The target is a bacterial four helix bundle protein.

Target sequence: MNQQQNPKESDWKQFRKMVPGLRERYLEETIPYIQDVLNDKNRTPTQRFWDTYKKMEKTGRILEDCLDGHSRSKMEMYMSLMFRYGLLKDEDLKHFSEELQDNLQRIRGFWER

Starting minibinder: GVEEFLEFLRELGDDIEPDSTLLKALVFFVVFFLKNGPSDEAFKAFLKYLEKYPEKRERLIELYNRLKQ

All structures and binding effects here are computed predictions, not experimental findings.

## Variant 1: Val27 to Asp

What swapping binder Val27 to Asp does to predicted binding is weaken it. Val27, on helix 2, rests against target Ser80 and Leu81. Asp keeps Leu81, reaches target Trp111 and forms a salt bridge with Arg84. That pairing probably cannot repay the cost of stripping water from a carboxylate beside hydrophobic residues. The starting design remains the baseline.

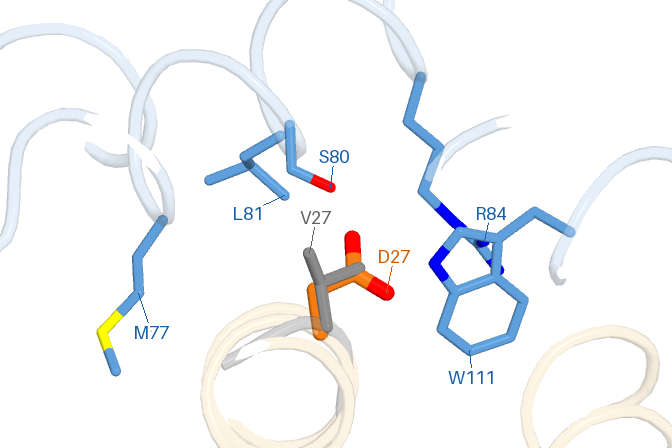
Binder Val27 to Asp, with the old side chain gray, the new one orange, and target residues including Ser80, Leu81, Arg84 and Trp111 blue. Each close-up shows one of several predicted models, with close polar atoms joined by dashes; the text counts only contacts that most of the models share.

## Variant 2: Arg10 to Leu

Binder variant Arg10 to Leu -> predicted affinity loss. On helix 1, Arg10 lies against target Phe110 and Arg113 and hydrogen bonds to the Phe110 backbone. Leu keeps both packing partners and adds target Trp111, but has neither the hydrogen bond nor the charge. Extra hydrophobic contact seems a poor substitute for a basic side chain, and Arg10 stays.

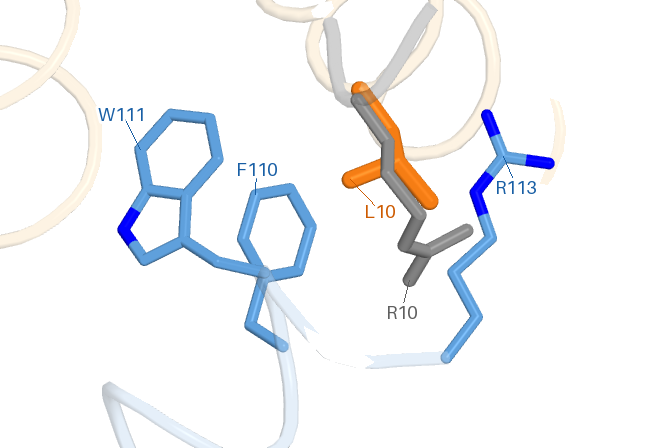
Binder Arg10 to Leu, with target Phe110, Trp111 and Arg113.

## Variant 3: Phe28 to Val

Modelled binding after swapping binder Phe28 to Val is much weaker. The ring on helix 2 covers target Met77 and Tyr78, whereas Val meets Met77 and Met1 and misses Tyr78. Binder Lys24 also loses Tyr78, and trades its hydrogen bond to the target Asp65 backbone for a salt bridge. Val is likely too short for this space, and its branched shape is less suited to a helix. Phe28 stays.

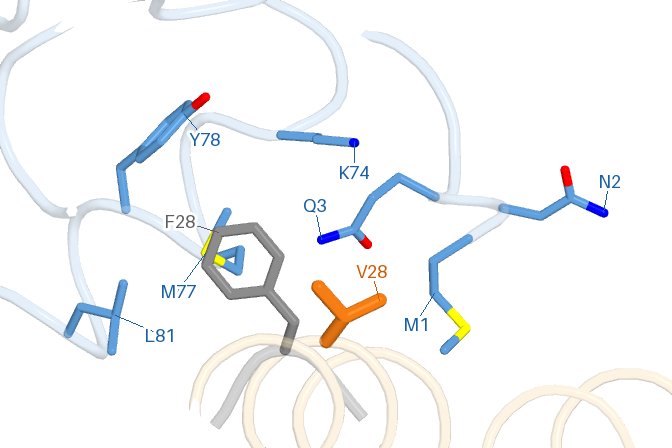
Binder Phe28 to Val, with target Met1, Met77 and Tyr78.

## Variant 4: Arg10 to Met

Let's talk about binder Arg10 to Met. It is predicted to hurt binding badly. Arg10 engages target Phe110 and Arg113, but the variant cannot be placed reliably on the target, so there are no new contacts to explain the size of the drop. With two uncharged replacements faring poorly, the positive charge may matter. The baseline holds.

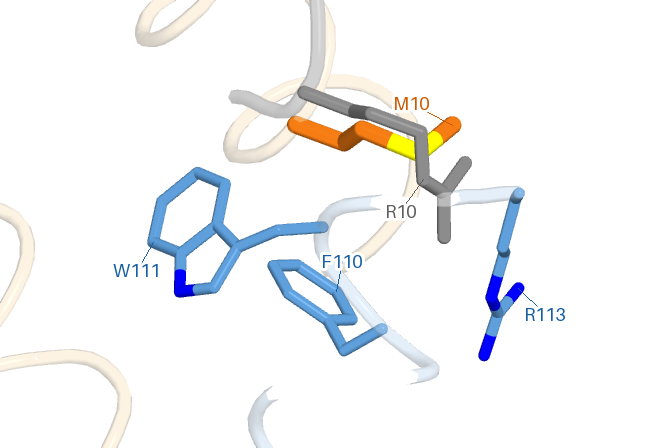
Binder Arg10 to Met, with target Phe110, Trp111 and Arg113.

## Variant 5: Val31 to Ser, Phe32 to Ser

What the binder swaps Val31 to Ser and Phe32 to Ser do to computed binding is weaken it sharply. On helix 2, Val31 sits against target Met77 and Ile107, and Phe32 against target Met1, Asn2 and Met77. Ser31 only grazes target Ser80 and Ile107, and Ser32 hardly reaches target Gln4. Lost hydrophobic packing is the likely cause, though the share of each swap is unknown. Neither is kept.

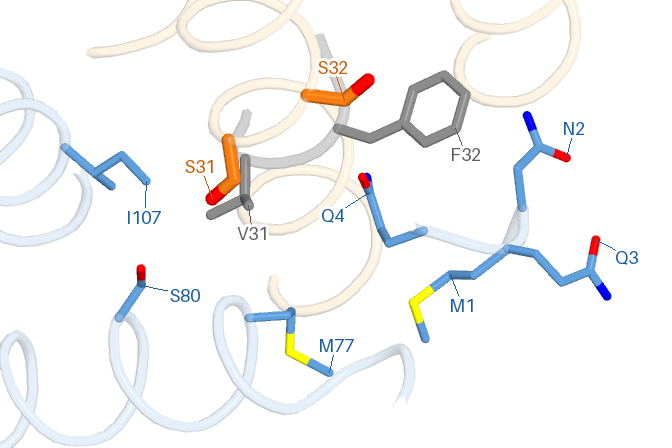
Binder Val31 to Ser and Phe32 to Ser, with target Met1, Gln4, Met77, Ser80 and Ile107.

## Variant 6: Asp19 to Glu

Binder variant Asp19 to Glu -> predicted affinity near parity. Both versions of this loop residue contact target Lys58 and Ile62. The salt bridge to target Arg61 goes, while the Glu19 backbone gains a hydrogen bond to target Tyr85. The two changes may roughly cancel, and the baseline keeps Asp19.

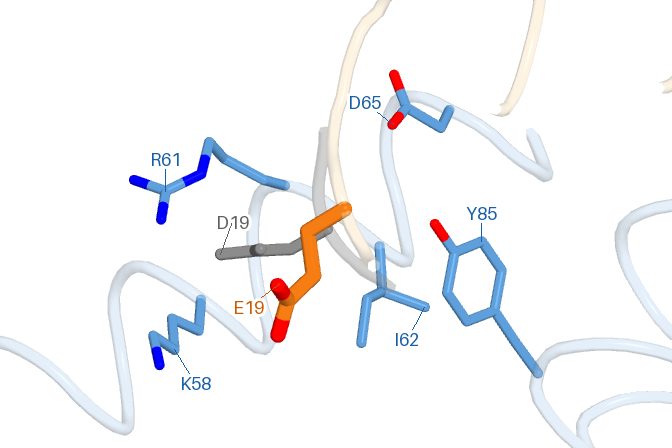
Binder Asp19 to Glu, with target Lys58, Arg61, Ile62 and Tyr85.

## Variant 7: Pro18 to Ile

Predicted binding after swapping binder Pro18 to Ile is weaker. This loop proline only brushes target Tyr85, and Ile makes no lasting contact, so the interface offers little explanation. A change in the loop's preferred shape is one possibility. The swap is dropped.

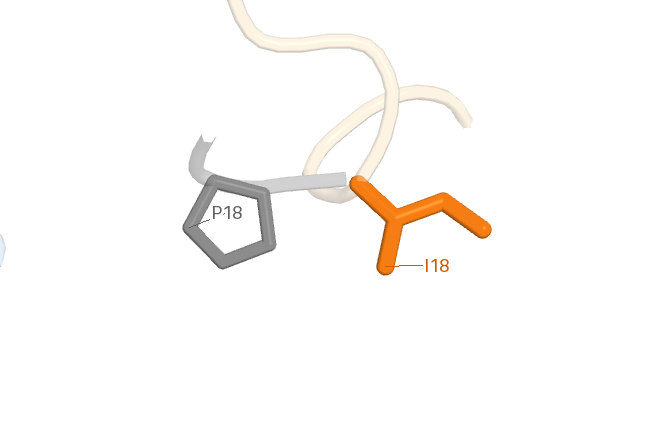
Binder Pro18 to Ile, with the old binder laid onto the new pose and no target residue close enough to draw.

## Variant 8: Val27 to Ser

Let's talk about binder Val27 to Ser. It is predicted to help binding. Where Val simply leans on target Ser80 and Leu81, Ser hydrogen bonds to Ser80 and the target Met77 backbone while fitting against Met77 and Leu81. A small neutral hydroxyl apparently finds polar partners here without the burial cost of a charged Asp.

The pose also shifts, which may contribute. Binder Leu9 meets target Phe110, binder Asp14 pairs with target Arg84, and binder Glu17 hydrogen bonds to target Tyr85. Binder Lys24 gives up target Tyr78, Leu81 and its bond to the Asp65 backbone. This variant becomes the baseline.

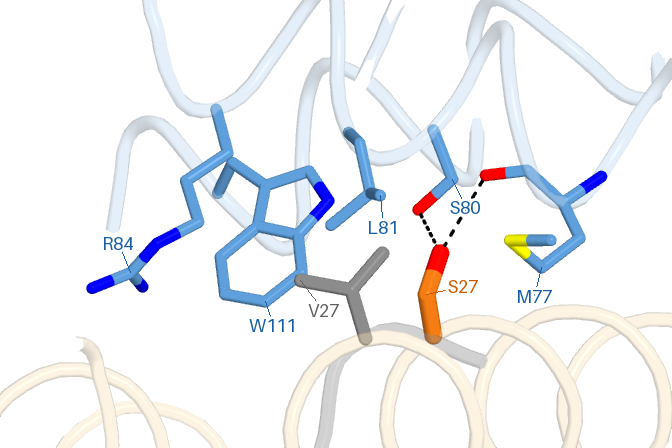
Binder Val27 to Ser, with target Met77, Ser80 and Leu81.

## Variant 9: Pro18 to Lys, Phe32 to Tyr

What the binder swaps Pro18 to Lys and Phe32 to Tyr do to modelled binding is strengthen it. Loop position 18 skims target Arg61 both before and after. Phe32 lies against target Gln3 in the baseline, while Tyr only brushes Gln4. These slight contacts do not explain the gain. It may arise elsewhere, as binder Glu17 gains a salt bridge with target Arg84 and binder Phe28 meets Gln3. Neither swap can be credited alone, and both join Ser27 in the baseline.

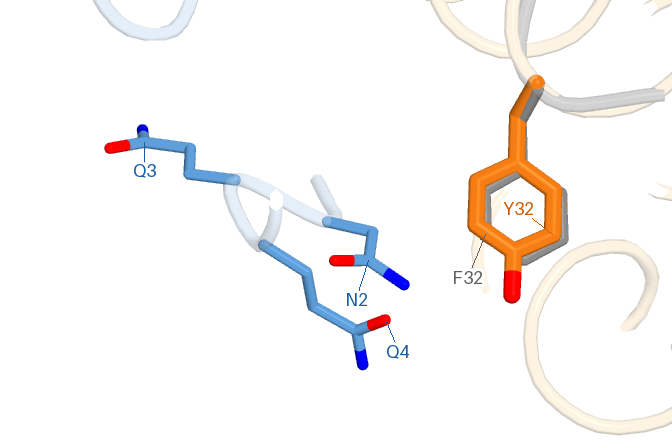
Binder Phe32 to Tyr, with target Asn2, Gln3 and Gln4.

## Variant 10: Leu6 to Ile, Leu9 to Trp

Binder variant Leu6 to Ile plus Leu9 to Trp -> large predicted affinity loss. Both helix 1 leucines press against target Phe110 in the baseline, and the variant has no dependable bound arrangement to compare. Altered branching, added bulk or both may spoil the fit around that ring. The leucines stay.

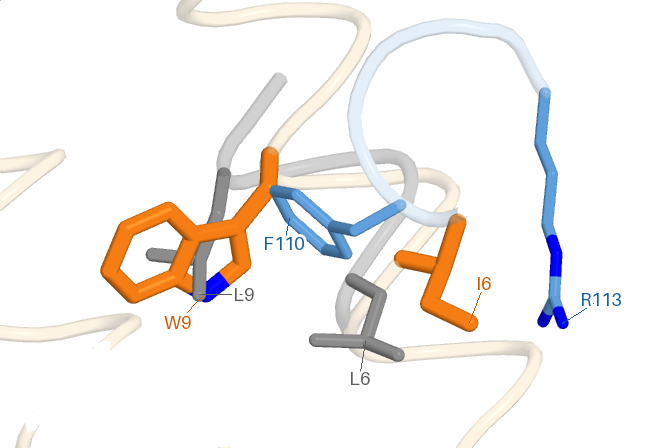
Binder Leu6 to Ile and Leu9 to Trp, with target Phe110 and Arg113.

## Variant 11: Gly13 to Ala

Computed binding after swapping binder Gly13 to Ala is stronger. This helix 1 position keeps its backbone hydrogen bond to target Arg84, and the new methyl group reaches target Trp111. It plausibly fills a small gap, and Ala also favors a helix more than Gly does. Ala13 enters the baseline.

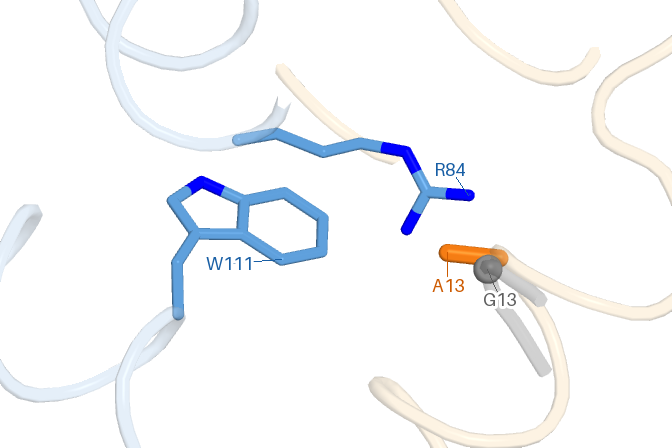
Binder Gly13 to Ala, with target Arg84 and Trp111.

## Variant 12: Phe28 to Trp

Let's talk about binder Phe28 to Trp. It hardly changes predicted binding. Trp retains the contacts Phe has with target Met1, Gln4 and Met77, and adds packing against target Asn2 and a hydrogen bond to its backbone. Phe may already fill the useful space, leaving little to gain at the tip of the target chain. Phe28 stays.

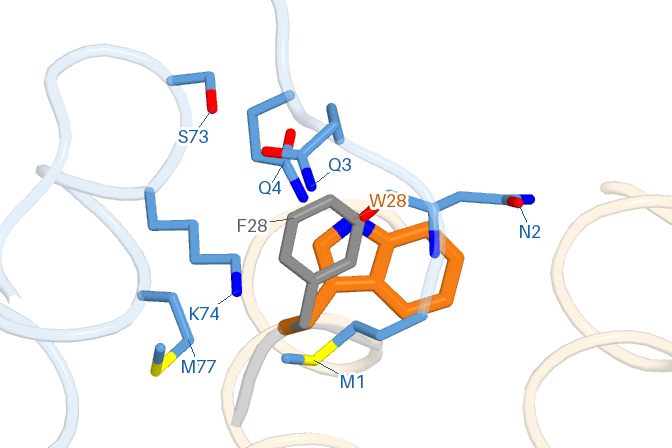
Binder Phe28 to Trp, with target Met1, Asn2, Gln4 and Met77.

## Variant 13: Arg10 to Lys

What swapping binder Arg10 to Lys does to expected binding is leave it about as is. Lys loses the hydrogen bond to the target Phe110 backbone, lies against Phe110 and Trp111, and comes near the like charge of target Arg84. Binder Glu3 gains a salt bridge with target Arg113, which may compensate. Set beside Leu and Met, this suggests that a long basic side chain matters more than that particular hydrogen bond. The baseline keeps Arg10.

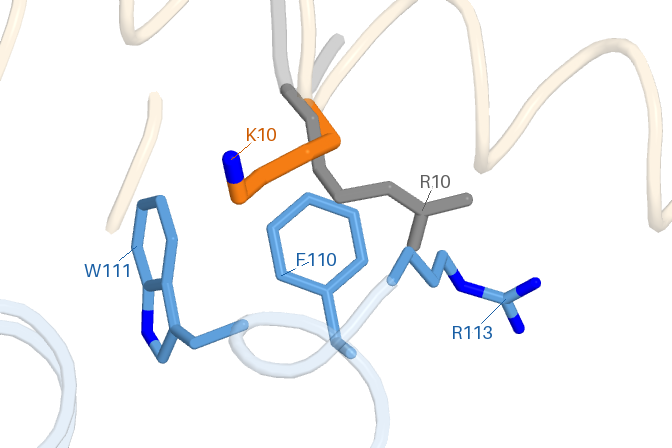
Binder Arg10 to Lys, with target Phe110, Trp111 and Arg113.

## Variant 14: Leu23 to Ser, Phe29 to Leu

Binder variant Leu23 to Ser plus Phe29 to Leu -> predicted affinity loss. On helix 2, Leu23 covers target Leu81 and Tyr85, while Ser scarcely reaches Leu81. Binder Glu17 also switches its salt bridge from target Arg84 to Lys58 and Arg61. Lost packing at 23 is a plausible cause. Position 29 has no stable target contact either way, but could affect the binder's own fold. Neither swap is kept.

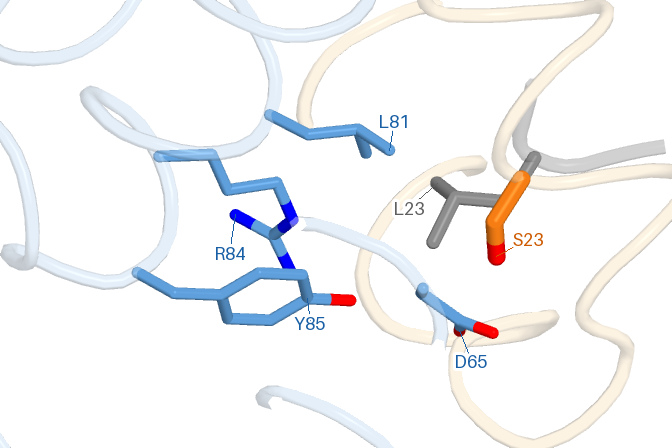
Binder Leu23 to Ser, with target Leu81, Arg84 and Tyr85.

## Variant 15: Ser20 to Glu, Lys24 to His

Predicted binding after the binder swaps Ser20 to Glu and Lys24 to His is weaker. Early in helix 2, Ser20 hydrogen bonds to target Asp65, whereas Glu puts a like charge beside it. Lys24 lies along target Asp65 and Met77; His keeps Met77, adds Tyr78 and bonds to the Asp65 backbone. Adding an acid and removing a positive charge near Asp65 probably outweighs these gains, though the swaps are not separated. The baseline holds.

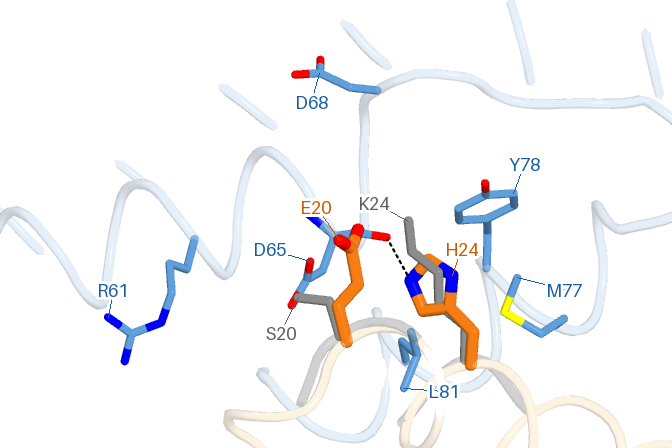
Binder Ser20 to Glu and Lys24 to His, with target Asp65, Met77 and Tyr78.

## Variant 16: Arg66 to Lys

Let's talk about binder Arg66 to Lys. It leaves modelled binding about the same. This helix 4 position has no persistent target contact with either residue, and the charge is conserved, which likely explains the indifference. Arg66 stays.

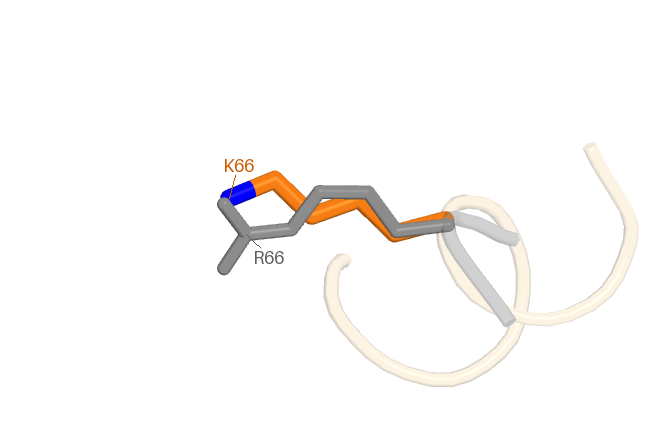
Binder Arg66 to Lys, with no target residue near enough to draw.

## Variant 17: Phe28 to Met, Tyr32 to Phe

What the binder swaps Phe28 to Met and Tyr32 to Phe do to predicted binding is leave it roughly unchanged. Met28 gives up target Met1 and Gln4 but holds Met77 and adds Lys74. Position 32, against Gln4 in this baseline, loses that contact. Given the Val and Trp results, position 28 seems to need hydrophobic reach more than a ring, although the paired swaps could mask each other. Neither is carried forward.

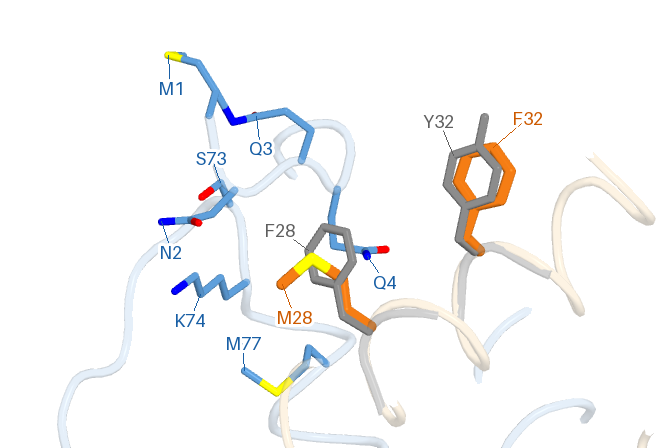
Binder Phe28 to Met and Tyr32 to Phe, with target Met1, Gln4, Lys74 and Met77.

## Variant 18: Val31 to Asn

Binder variant Val31 to Asn -> large predicted affinity loss. Val31 fits against target Glu76 and Ile107. Asn keeps Ile107 and hydrogen bonds to the Glu76 backbone, but binder Leu34 loses both its backbone bond to target Arg106 and its contact with Phe110. One hydrogen bond probably cannot pay for enclosing an amide here. A preference for a nonpolar residue also fits the earlier double serine variant. Val31 stays.

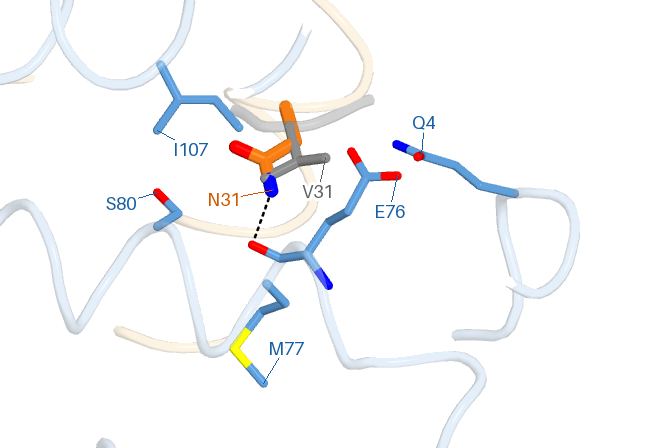
Binder Val31 to Asn, with target Glu76, Met77 and Ile107.

## Variant 19: Leu6 to His, Ser20 to Arg

Computed binding after the binder swaps Leu6 to His and Ser20 to Arg is much weaker. His6 contacts target Phe110, as Leu does. Arg20 replaces the hydrogen bond to target Asp65 with salt bridges to Glu64 and Asp65, and lies against target Arg61. These contacts do not readily explain the drop. His may be too polar for Phe110, Arg may be too bulky for its site, or both. Neither swap is kept.

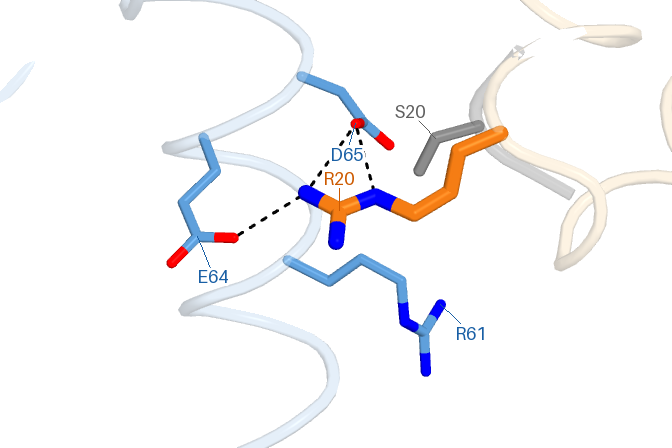
Binder Ser20 to Arg, with target Arg61, Glu64 and Asp65.

## The resulting design

The best design is variant 11, which carries Gly13 to Ala, Pro18 to Lys, Val27 to Ser and Phe32 to Tyr. Its predicted binding is far better than that of the starting design, and its interface is modelled with confidence.

Final sequence: GVEEFLEFLRELADDIEKDSTLLKALSFFVVYFLKNGPSDEAFKAFLKYLEKYPEKRERLIELYNRLKQ

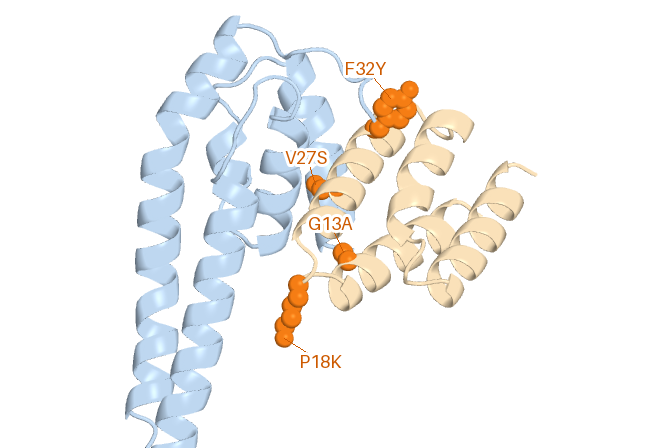
The whole final complex, with the target pale blue, the binder pale orange and side chains that differ from the start as orange spheres.

## What this target wants

The predictions favor an interface carried by binder helices 1 and 2. Helix 1 covers target Phe110 and Trp111 with leucines at 6 and 9, a long basic residue at 10, and Ala in preference to Gly at 13.

On helix 2, they favor a small neutral hydroxyl at 27 to bond with target Met77 and Ser80, a long or aromatic hydrophobic residue at 28 against Met77, and a compact nonpolar one at 31 against target Ile107. Binder Leu23 covers target Leu81 and Tyr85, while binder Ser20 and Lys24 meet target Asp65. The evidence for positions 6, 9, 20, 23 and 24, and for Lys18 with Tyr32, comes only from paired swaps.

Other modelled contacts are untested by any swap: binder Asp14 and Glu17 pair with target Arg84, binder Lys35 pairs with target Glu76, and binder Leu34 rests on target Ile107 and Phe110.

The predictions argue against hydrophobic replacements at binder position 10, Ile at 18, an acid at 27, a short branched residue at 28 and a polar one at 31. More tentatively, they disfavor disturbing the leucines at 6, 9 and 23 or adding negative charge beside target Asp65. A new hydrogen bond or salt bridge is not enough by itself, since several variants gain one and still lose predicted affinity.